An aspartate on one of the target's loops is the most distinctive residue of this site: in the starting model it reaches past the binder's CDRs and meets the framework. The target is a DUF4878 domain-containing protein from Chitinophaga, possibly a single domain of it, and the binder is a 121-residue nanobody. Every complex here is a computed model, so all binding outcomes are predictions rather than measurements.

Target sequence: MKYLILFCFTLLVTNCDAQTSPVNVVKEYLSAIDSFDYVKAKKLLILNDNNLKSLQNIKKASDSMTPSKRAKYLSNKKVYHFKEEKVSAETAKIIATNNQGDFTVAIVFNLKKVGNKWLINDYTSDI

Starting nanobody: QVQLVETGGGSVQAGDSLTLSCAASERISDLKIMGWYRQVPGKEREPVAALNVGNGSTNYADSVEGRFTISRDNAKNTMYLRMSSLKPEDTAVYYCAASQTGIFGGFMQYWGQGTQVTVSS

Structure prediction before any mutation:
């Protein structure tokens, strides 16, 4: 009983930590995108028109990869650097940067707390 | 599907200038990233220049910084690469490329067929 409750709480906290911390939501979103898991990625978004269109464009890009390119992409672990630009009780701005590809990618995420969960409200990518 | 067609390649002397054009079949304002790549036979294709369509930010390979300029004309649906102070090592097939997202670390969805640039000493 005691160890089972602690184990379940630890697992729930780990999963809730992904959505109870704005930087962890961004990490989970990018991990899902980088593994082509759009079901998981969608769960981390506020479901507005811009987010759905962005996700469709991302999926279209990954669907256009050859099997060889997809396999090579999946085999290369992506390392992001994260900056918490602004974090409040209800909103957050997180910047994620990756320079492993042809050019540096900087992604600016704006998040909102909805209930007890952080969700991505919008994001823009730059080079 | 976006189709890209390069023009403007040719043979020039070292020190000359040359401008490449990339005509797009869709509005380039609907793209996120556009760029130029080059490939020497027997070597991997390498990035030369990239442009964020939304905010106009540019990125250049170190070997071309200060000599090459990427630009676009949205009304003509055309991207350009102006190449100045050309060197024999700039000899390559040049490709334009584009993507509807910038999130995959430089992966480009759409590619032109390429145009040859040859720079003689």
């Amino acid at each position: 009983m005691k160890y089972l409750i602690l184990f379940c709480f630890t697992l729930l906290v780990t999963n809730c930590d992904a959505q109870t911390s704005p930087v962890n939501v961004v990490k989970e979103y990018l991990s899902a995108i980088d593994s082509f898991d759009y079901v998981k990625a969608k769960k981390l978004l506020i479901l507005n028109d811009n987010n759905l269109k962005s996700l469709q464009n991302i999926k279209k890009a990954s669907d256009s990869m050859t099997p060889s390119k997809r396999a090579k992409y999946l085999s290369n672990k992506k390392v992001y650097h994260f900056k918490e630009e602004k974090v409040s009780a209800e909103t957050a701005k997180i910047i994620a940067t990756n320079n492993q590809g042809d050019f540096t990618v900087a992604i600016v995420f704006n998040l909102k707390k909805v209930g007890n969960k952080w969700l991505i409200n919008d994001y823009t990518s730059d080079i | 599907q976006v189709q890209l067609v390069e023009t403007g390649g040719g043979s020039v002397q070292a020190g000359d200038s040359l401008t490449l054009s990339c005509a797009a079949s869709e509005r380039i304002s609907d793209l996120k990233i556009m760029g130029w790549y080059r490939q020497v036979p027997g070597k991997e294709r390498e990035p030369v220049a990239a442009l964020n369509v939304g905010n106009g930010s540019t990125n250049y390979a170190d070997s071309v910084e200060g000599r090459f300029t990427i630009s676009r004309d949205n009304a003509k649906n055309t991207m350009y690469l102006r190449m100045s102070s050309l060197k024999p090592e700039d000899t390559a097939v040049y490709y334009c490329a584009a993507s509807q997202t910038g999130i995959f670390g430089g992966f480009m969805q759409y590619w032109g067929q390429g145009t040859q640039v040859t720079v003689s000493s």

Numbering runs sequentially along each chain, not by an antibody scheme. The aspartate is target D102, held by binder Y37 and P47. The nanobody's CDR2 lies near the target's C-terminal D126 and I127, while CDR3 covers a largely helical surface that includes target I33, I58, A61 and M65. This nanobody is the first baseline, the best design so far, on which each new design is built and against which it is judged.

S57K, in CDR2, is predicted to be severely damaging. The serine only grazes target D126 and I127, whereas the lysine forms a salt bridge with D126. However, the pose shifts, binder N52 and N55 lose their hydrogen bonds to D126, and binder P47 leaves target D102. The new charge pair apparently cannot pay for the rearrangement.

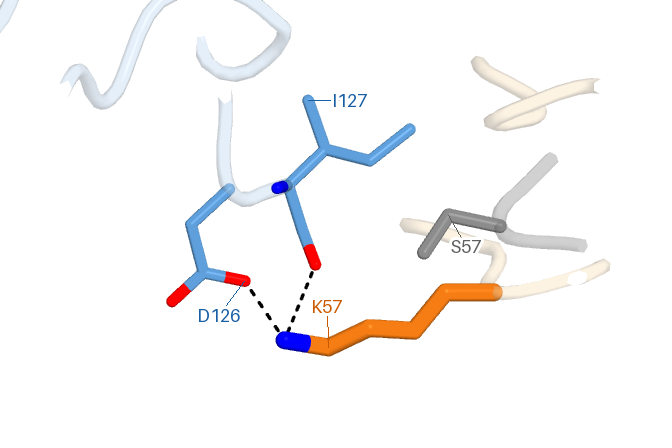
S57K near target D126 and I127, with the old side chain in gray, the new one in orange and target residues in blue. Dashes in these pictures mark polar contacts in a single prediction; some don't hold up in repeat predictions, and the text doesn't count them.

For G106F, in CDR3, the predicted effect is neutral. The glycine has little contact with the target, while the ring packs against target I58, A61, S62 and M65. The binder moves, and its N52 and N55 let go of target D126, so gains and losses may cancel. The baseline stays.

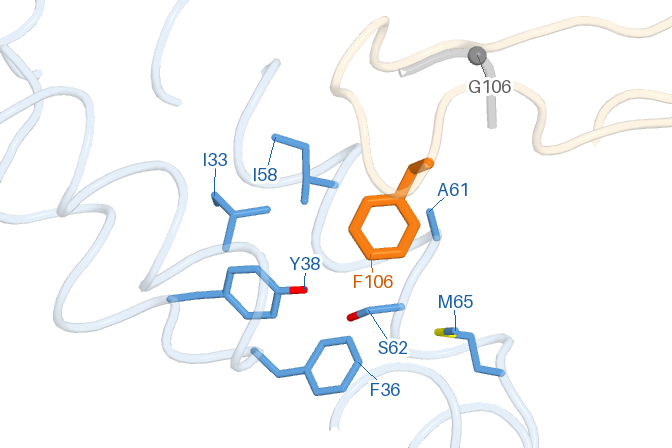
G106F with target I58, A61, S62 and M65, the old binder laid onto the new pose.

The CDR3 pair T101G and G102S has a negative predicted effect. Removing the threonine removes its packing on target I58, which the new serine only brushes. The pose changes, and binder Y37 loses its hold on target D102. Either mutation could be responsible.

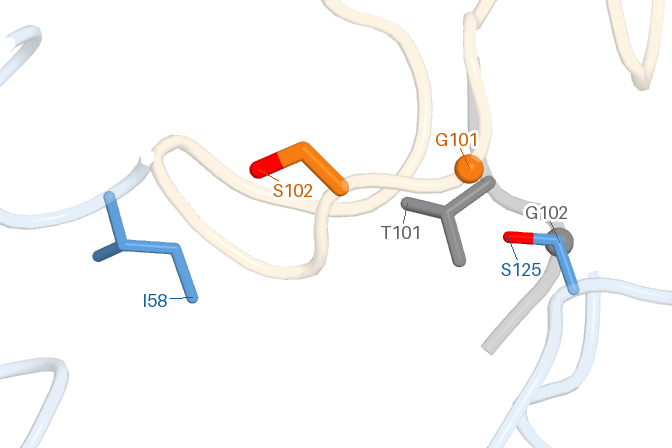
T101G and G102S with target I58 and S125, the old binder laid onto the new pose.

G105L, also in CDR3, is predicted to be advantageous. The glycine's backbone hydrogen bond to target D102 gives way to leucine packing on target K78, N98 and V105. A side chain here probably covers surface that glycine leaves bare, and may also steady the loop. This design becomes the baseline.

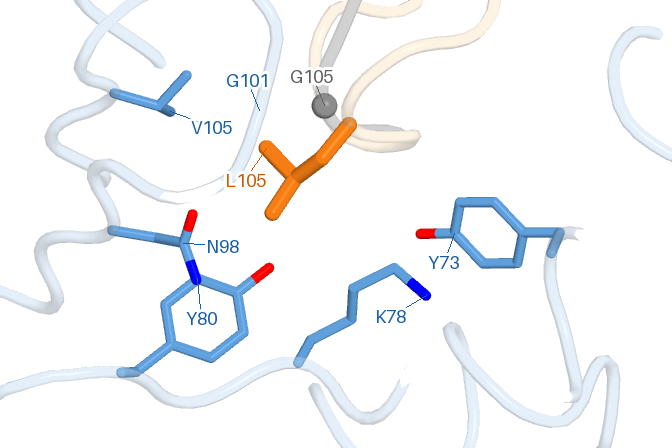
G105L among target Y73, K78, Y80, N98 and V105.

With Q100L in CDR3, the predicted effect is negative. The glutamine rests on target N57, and the leucine touches both N57 and K60, but the binder shifts and its Y37 and P47 lose target D102. A purely nonpolar side chain may be a poor partner for this polar patch.

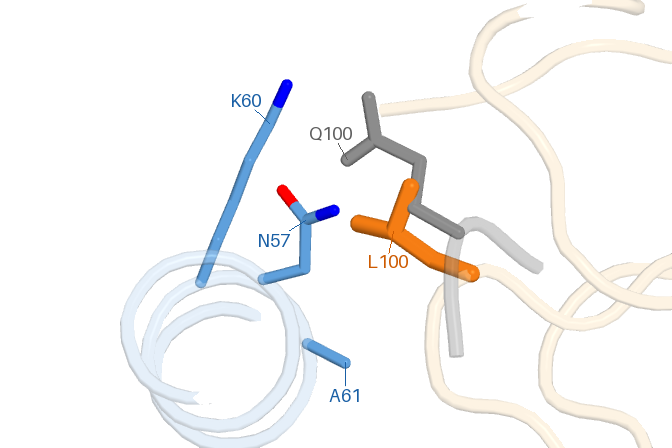
Q100L beside target N57, K60 and A61.

G106K is predicted to be damaging. Where the glycine skims target D102, the lysine makes a salt bridge with target D34 and a hydrogen bond to target Y80. These come in an altered pose that separates binder Y37 and P47 from D102, which seems to cost more than the new bonds return.

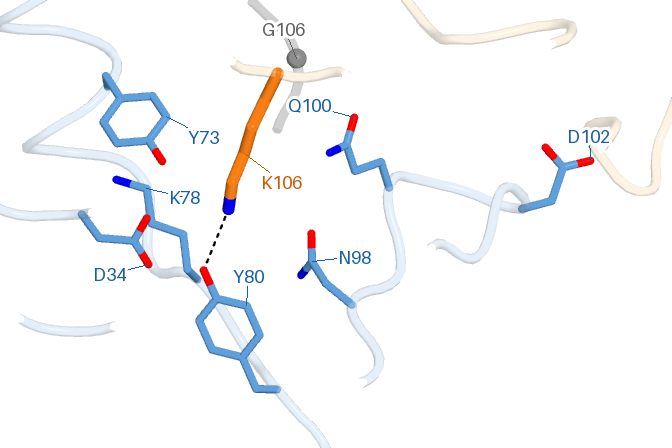
G106K with target D34, Y80 and D102.

At the end of CDR3, Y110M has a negative predicted effect. The tyrosine scarcely reaches target K60, and the methionine has no lasting contact. The pose moves and the framework's hold on target D102 is lost, though the contacts at position 110 do not explain why.

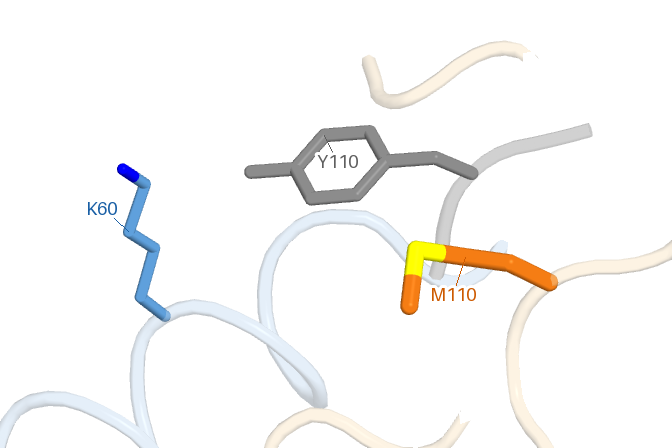
Y110M near target K60.

The predicted effect of F104L, in CDR3, is positive. The phenylalanine touches target I33, F36, I58, A61, S62, M65 and Y73, and the leucine keeps I58, A61, S62 and Y73. Meanwhile binder I103, F107 and A50 gain packing on target I107, A61 and I127, respectively. The smaller hydrophobic side chain may let its neighbours settle more closely. The mutation joins G105L in the baseline.

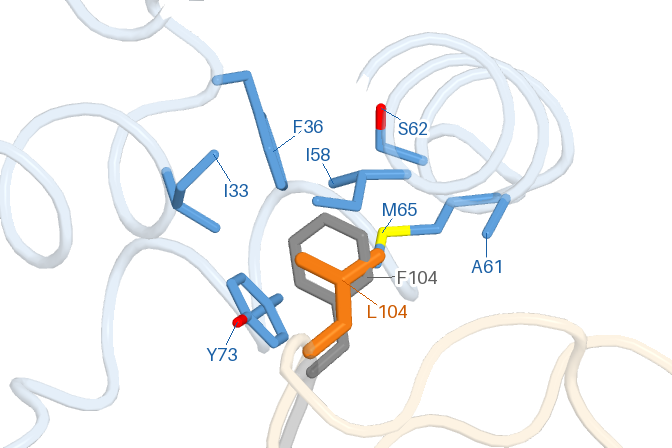
F104L among target I33, F36, I58, A61, S62, M65 and Y73.

L105Q is predicted to be tolerated, with no real gain. The current leucine lies against target Y80, N98 and V105. Glutamine keeps the packing on N98 and V105, reaches target K78, and hydrogen-bonds to Y80 and, through a backbone contact, to target Y73. This partly polar surface seems to accept either chemistry, and leucine stays.

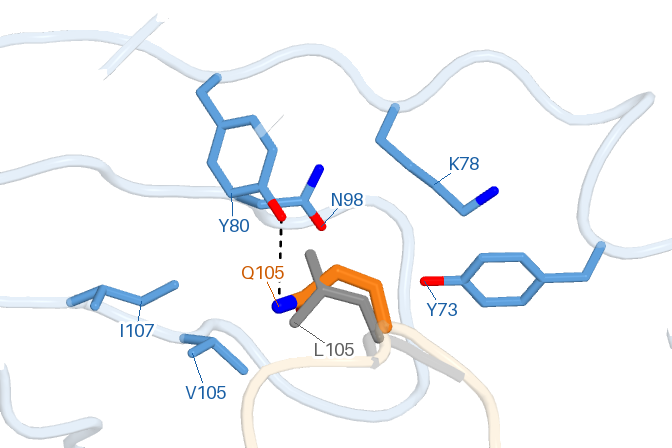
L105Q with target Y73, K78, Y80, N98 and V105.

Combining L51I in CDR2 with Y110I in CDR3 gives a neutral predicted effect. Either residue at 51 only grazes target I127, and neither residue at 110 holds a steady contact. Small gains and losses elsewhere appear to balance, and the baseline is unchanged.

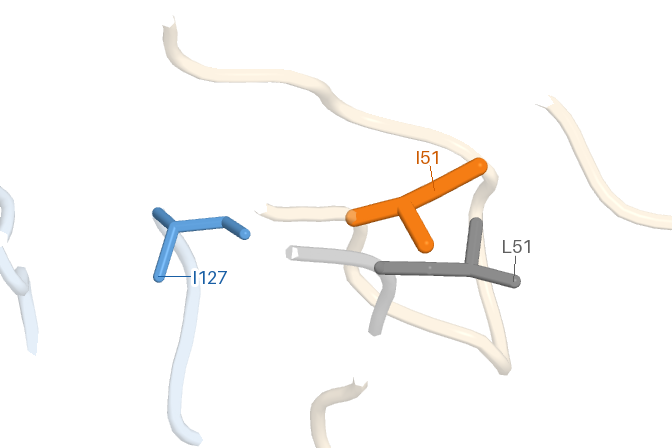
L51I next to target I127.

G106N and Q109Y, both in CDR3, are together predicted to be highly damaging. The asparagine makes only glancing contacts, while the tyrosine keeps the glutamine's packing on target A61 and adds M65. The binder is repositioned, and its Y37 and P47 come away from target D102. The two mutations cannot be judged separately.

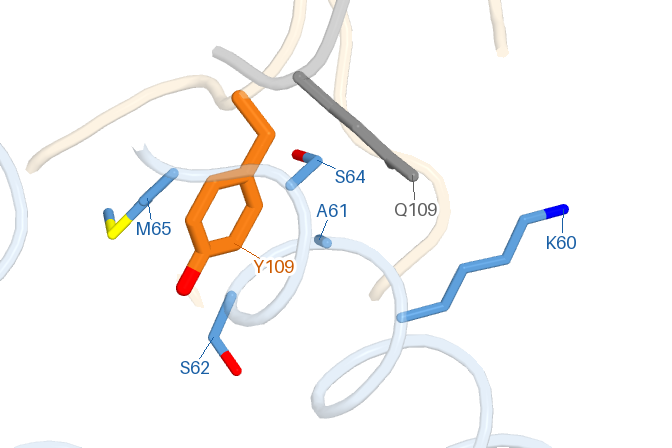
Q109Y beside target K60, A61 and M65.

For N52L in CDR2 with I103W in CDR3, the predicted effect is strongly negative. Leucine trades the asparagine's hydrogen bond to the backbone of target S125 for packing on S125, D126 and I127. Tryptophan occupies the isoleucine's pocket of target Y29, L30, I58, I107 and Y123, and also reaches F109. Binder I33 and A50 lose target I127. The missing hydrogen bond, a crowded pocket or both could be to blame.

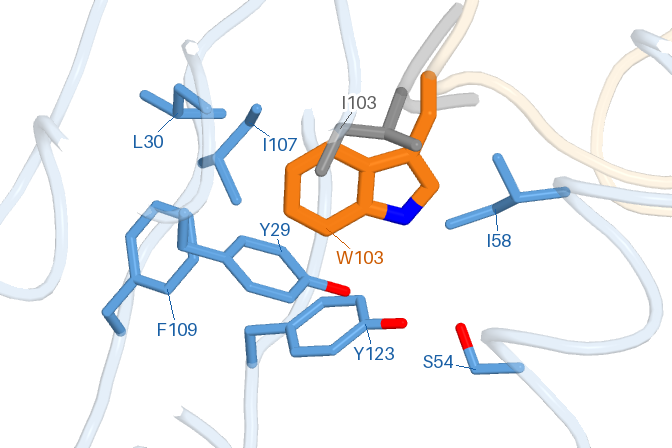
I103W among target Y29, L30, I58, I107, F109 and Y123.

K32E in CDR1 with Q100E in CDR3 is predicted to be advantageous. Position 32 goes from no steady contact to a light touch on target S125. The glutamate at 100 keeps the glutamine's packing on target N57 and adds packing and a salt bridge with target K60. Binder N55 and S57 also gain hydrogen bonds to the backbone of target S125 and I127. The salt bridge is a plausible cause, although this design cannot apportion credit. Both mutations enter the baseline.

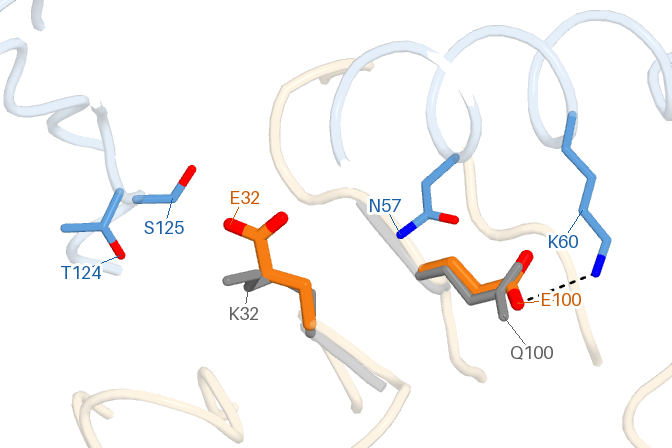
Q100E and K32E with target N57, K60, T124 and S125.

E100N has a negative predicted effect. The shorter, uncharged asparagine still rests on target N57 but loses both the packing and the salt bridge with K60. Nothing else changes appreciably, which suggests that the glutamate's charge and reach matter in their own right.

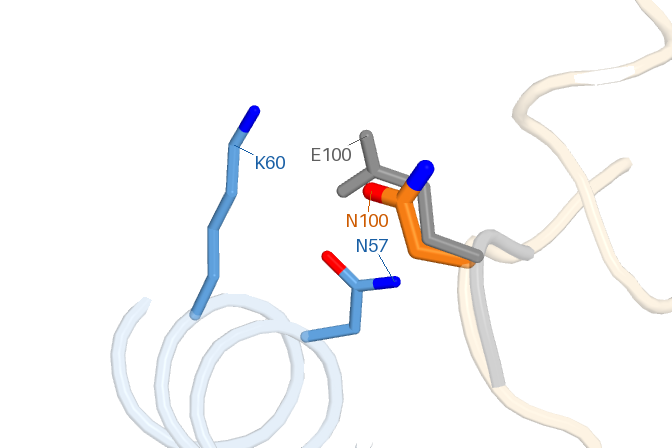
E100N beside target N57 and K60.

In CDR2, N59S is predicted to be tolerated and leaves the baseline in place. Serine packs on target F103 and I127 just as asparagine does, so the amide appears dispensable.

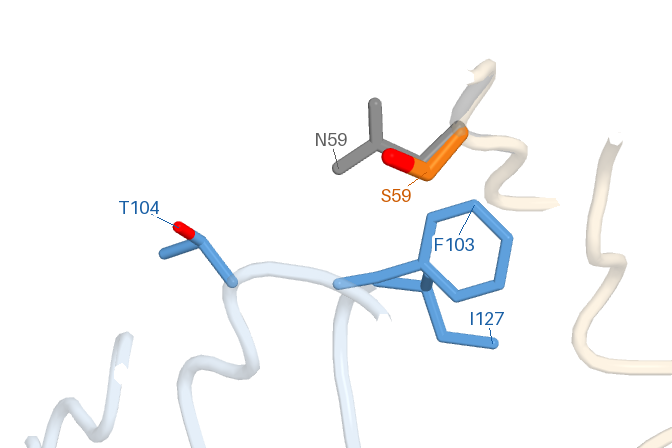
N59S with target F103, T104 and I127.

The predicted effect of L105P is neutral. Of the leucine's contacts with target K78, Y80, N98 and V105, proline keeps only N98. Broad packing is apparently not essential here, or proline's rigidity makes up for it. Leucine is retained.

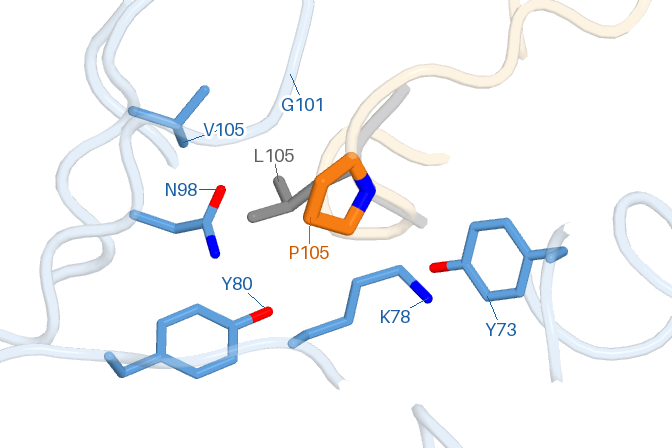
L105P among target K78, Y80, N98 and V105.

N59K makes essentially no predicted difference and is not carried forward. The lysine lies on target F103 and I127 as the asparagine does, and forms no salt bridge. The position seems indifferent to the length and charge of the polar residues tried.

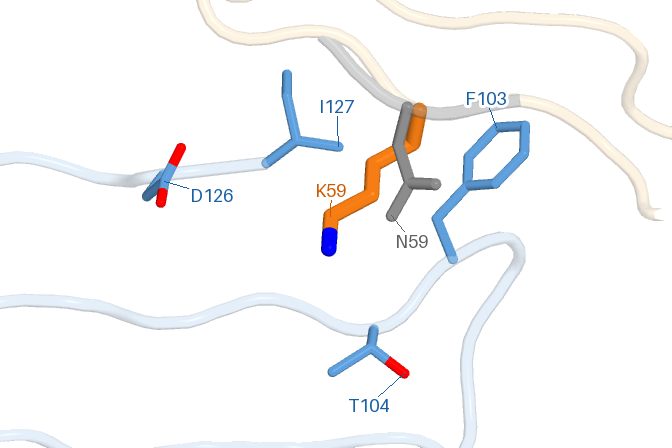
N59K with target F103, D126 and I127.

The CDR3 pair L105I and F107W is predicted to be tolerated, without improving on the baseline. Isoleucine keeps target K78 and N98, gives up Y80 and V105, and adds a backbone hydrogen bond with Y73. Tryptophan keeps the phenylalanine's packing on target A61 and M65, exchanges Y73 for K69, and hydrogen-bonds to S64 and the backbone of A61. These trades seem to even out.

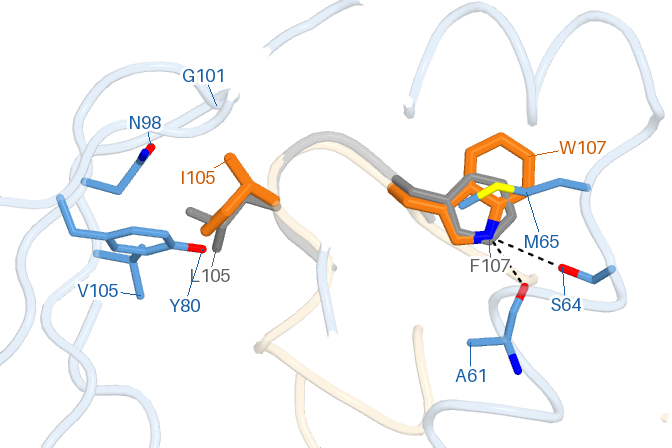
L105I and F107W with target A61, S64, M65, Y80, N98 and V105.

The best design overall is the baseline carrying K32E, Q100E, F104L and G105L. It is predicted to bind far better than the starting nanobody, and its interface is modelled with confidence.

Final nanobody: QVQLVETGGGSVQAGDSLTLSCAASERISDLEIMGWYRQVPGKEREPVAALNVGNGSTNYADSVEGRFTISRDNAKNTMYLRMSSLKPEDTAVYYCAASETGILLGFMQYWGQGTQVTVSS

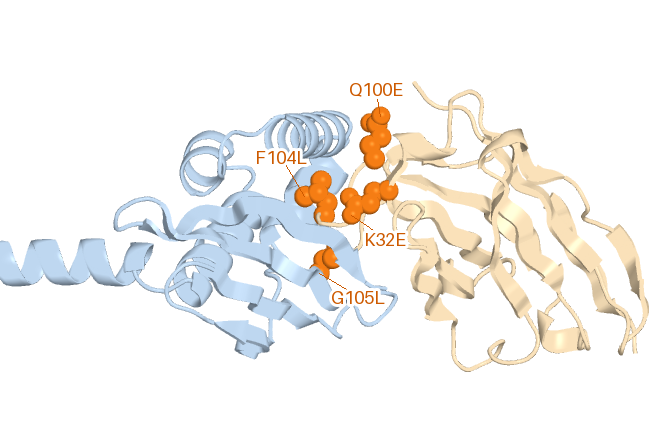
The final complex, with the target in pale blue, the binder in pale orange and the side chains that differ from the start as orange spheres.

Against this target, the predictions favor a CDR3 with a hydrophobic core of moderate bulk. Binder I103 fills the pocket around target Y29, L30, I58, I107 and Y123, and leucine is preferred to phenylalanine at 104, against target I58, A61, S62 and Y73. Binder T101 adds packing on target I58, and an aromatic residue at 107 covers target A61 and M65. Position 105 does better with leucine than with glycine, but accepts glutamine or proline as well. At 100, the models favor a glutamate that reaches target K60, while the value of the accompanying E32 remains unresolved.

Around that core, the predictions favor keeping binder Y37 and P47 on target D102, and the polar N52, N55 and S57 along target residues 124 to 127, with binder I33 and A50 against I127. Position 59 is permissive. They disfavor lysine at 57 or 106, leucine or asparagine at 100, methionine at 110, and the pairs T101G with G102S, G106N with Q109Y, and N52L with I103W. Above all, they argue against new contacts that come at the expense of target D102: every design whose pose shifts and loosens the framework's hold on that aspartate is predicted to bind less well.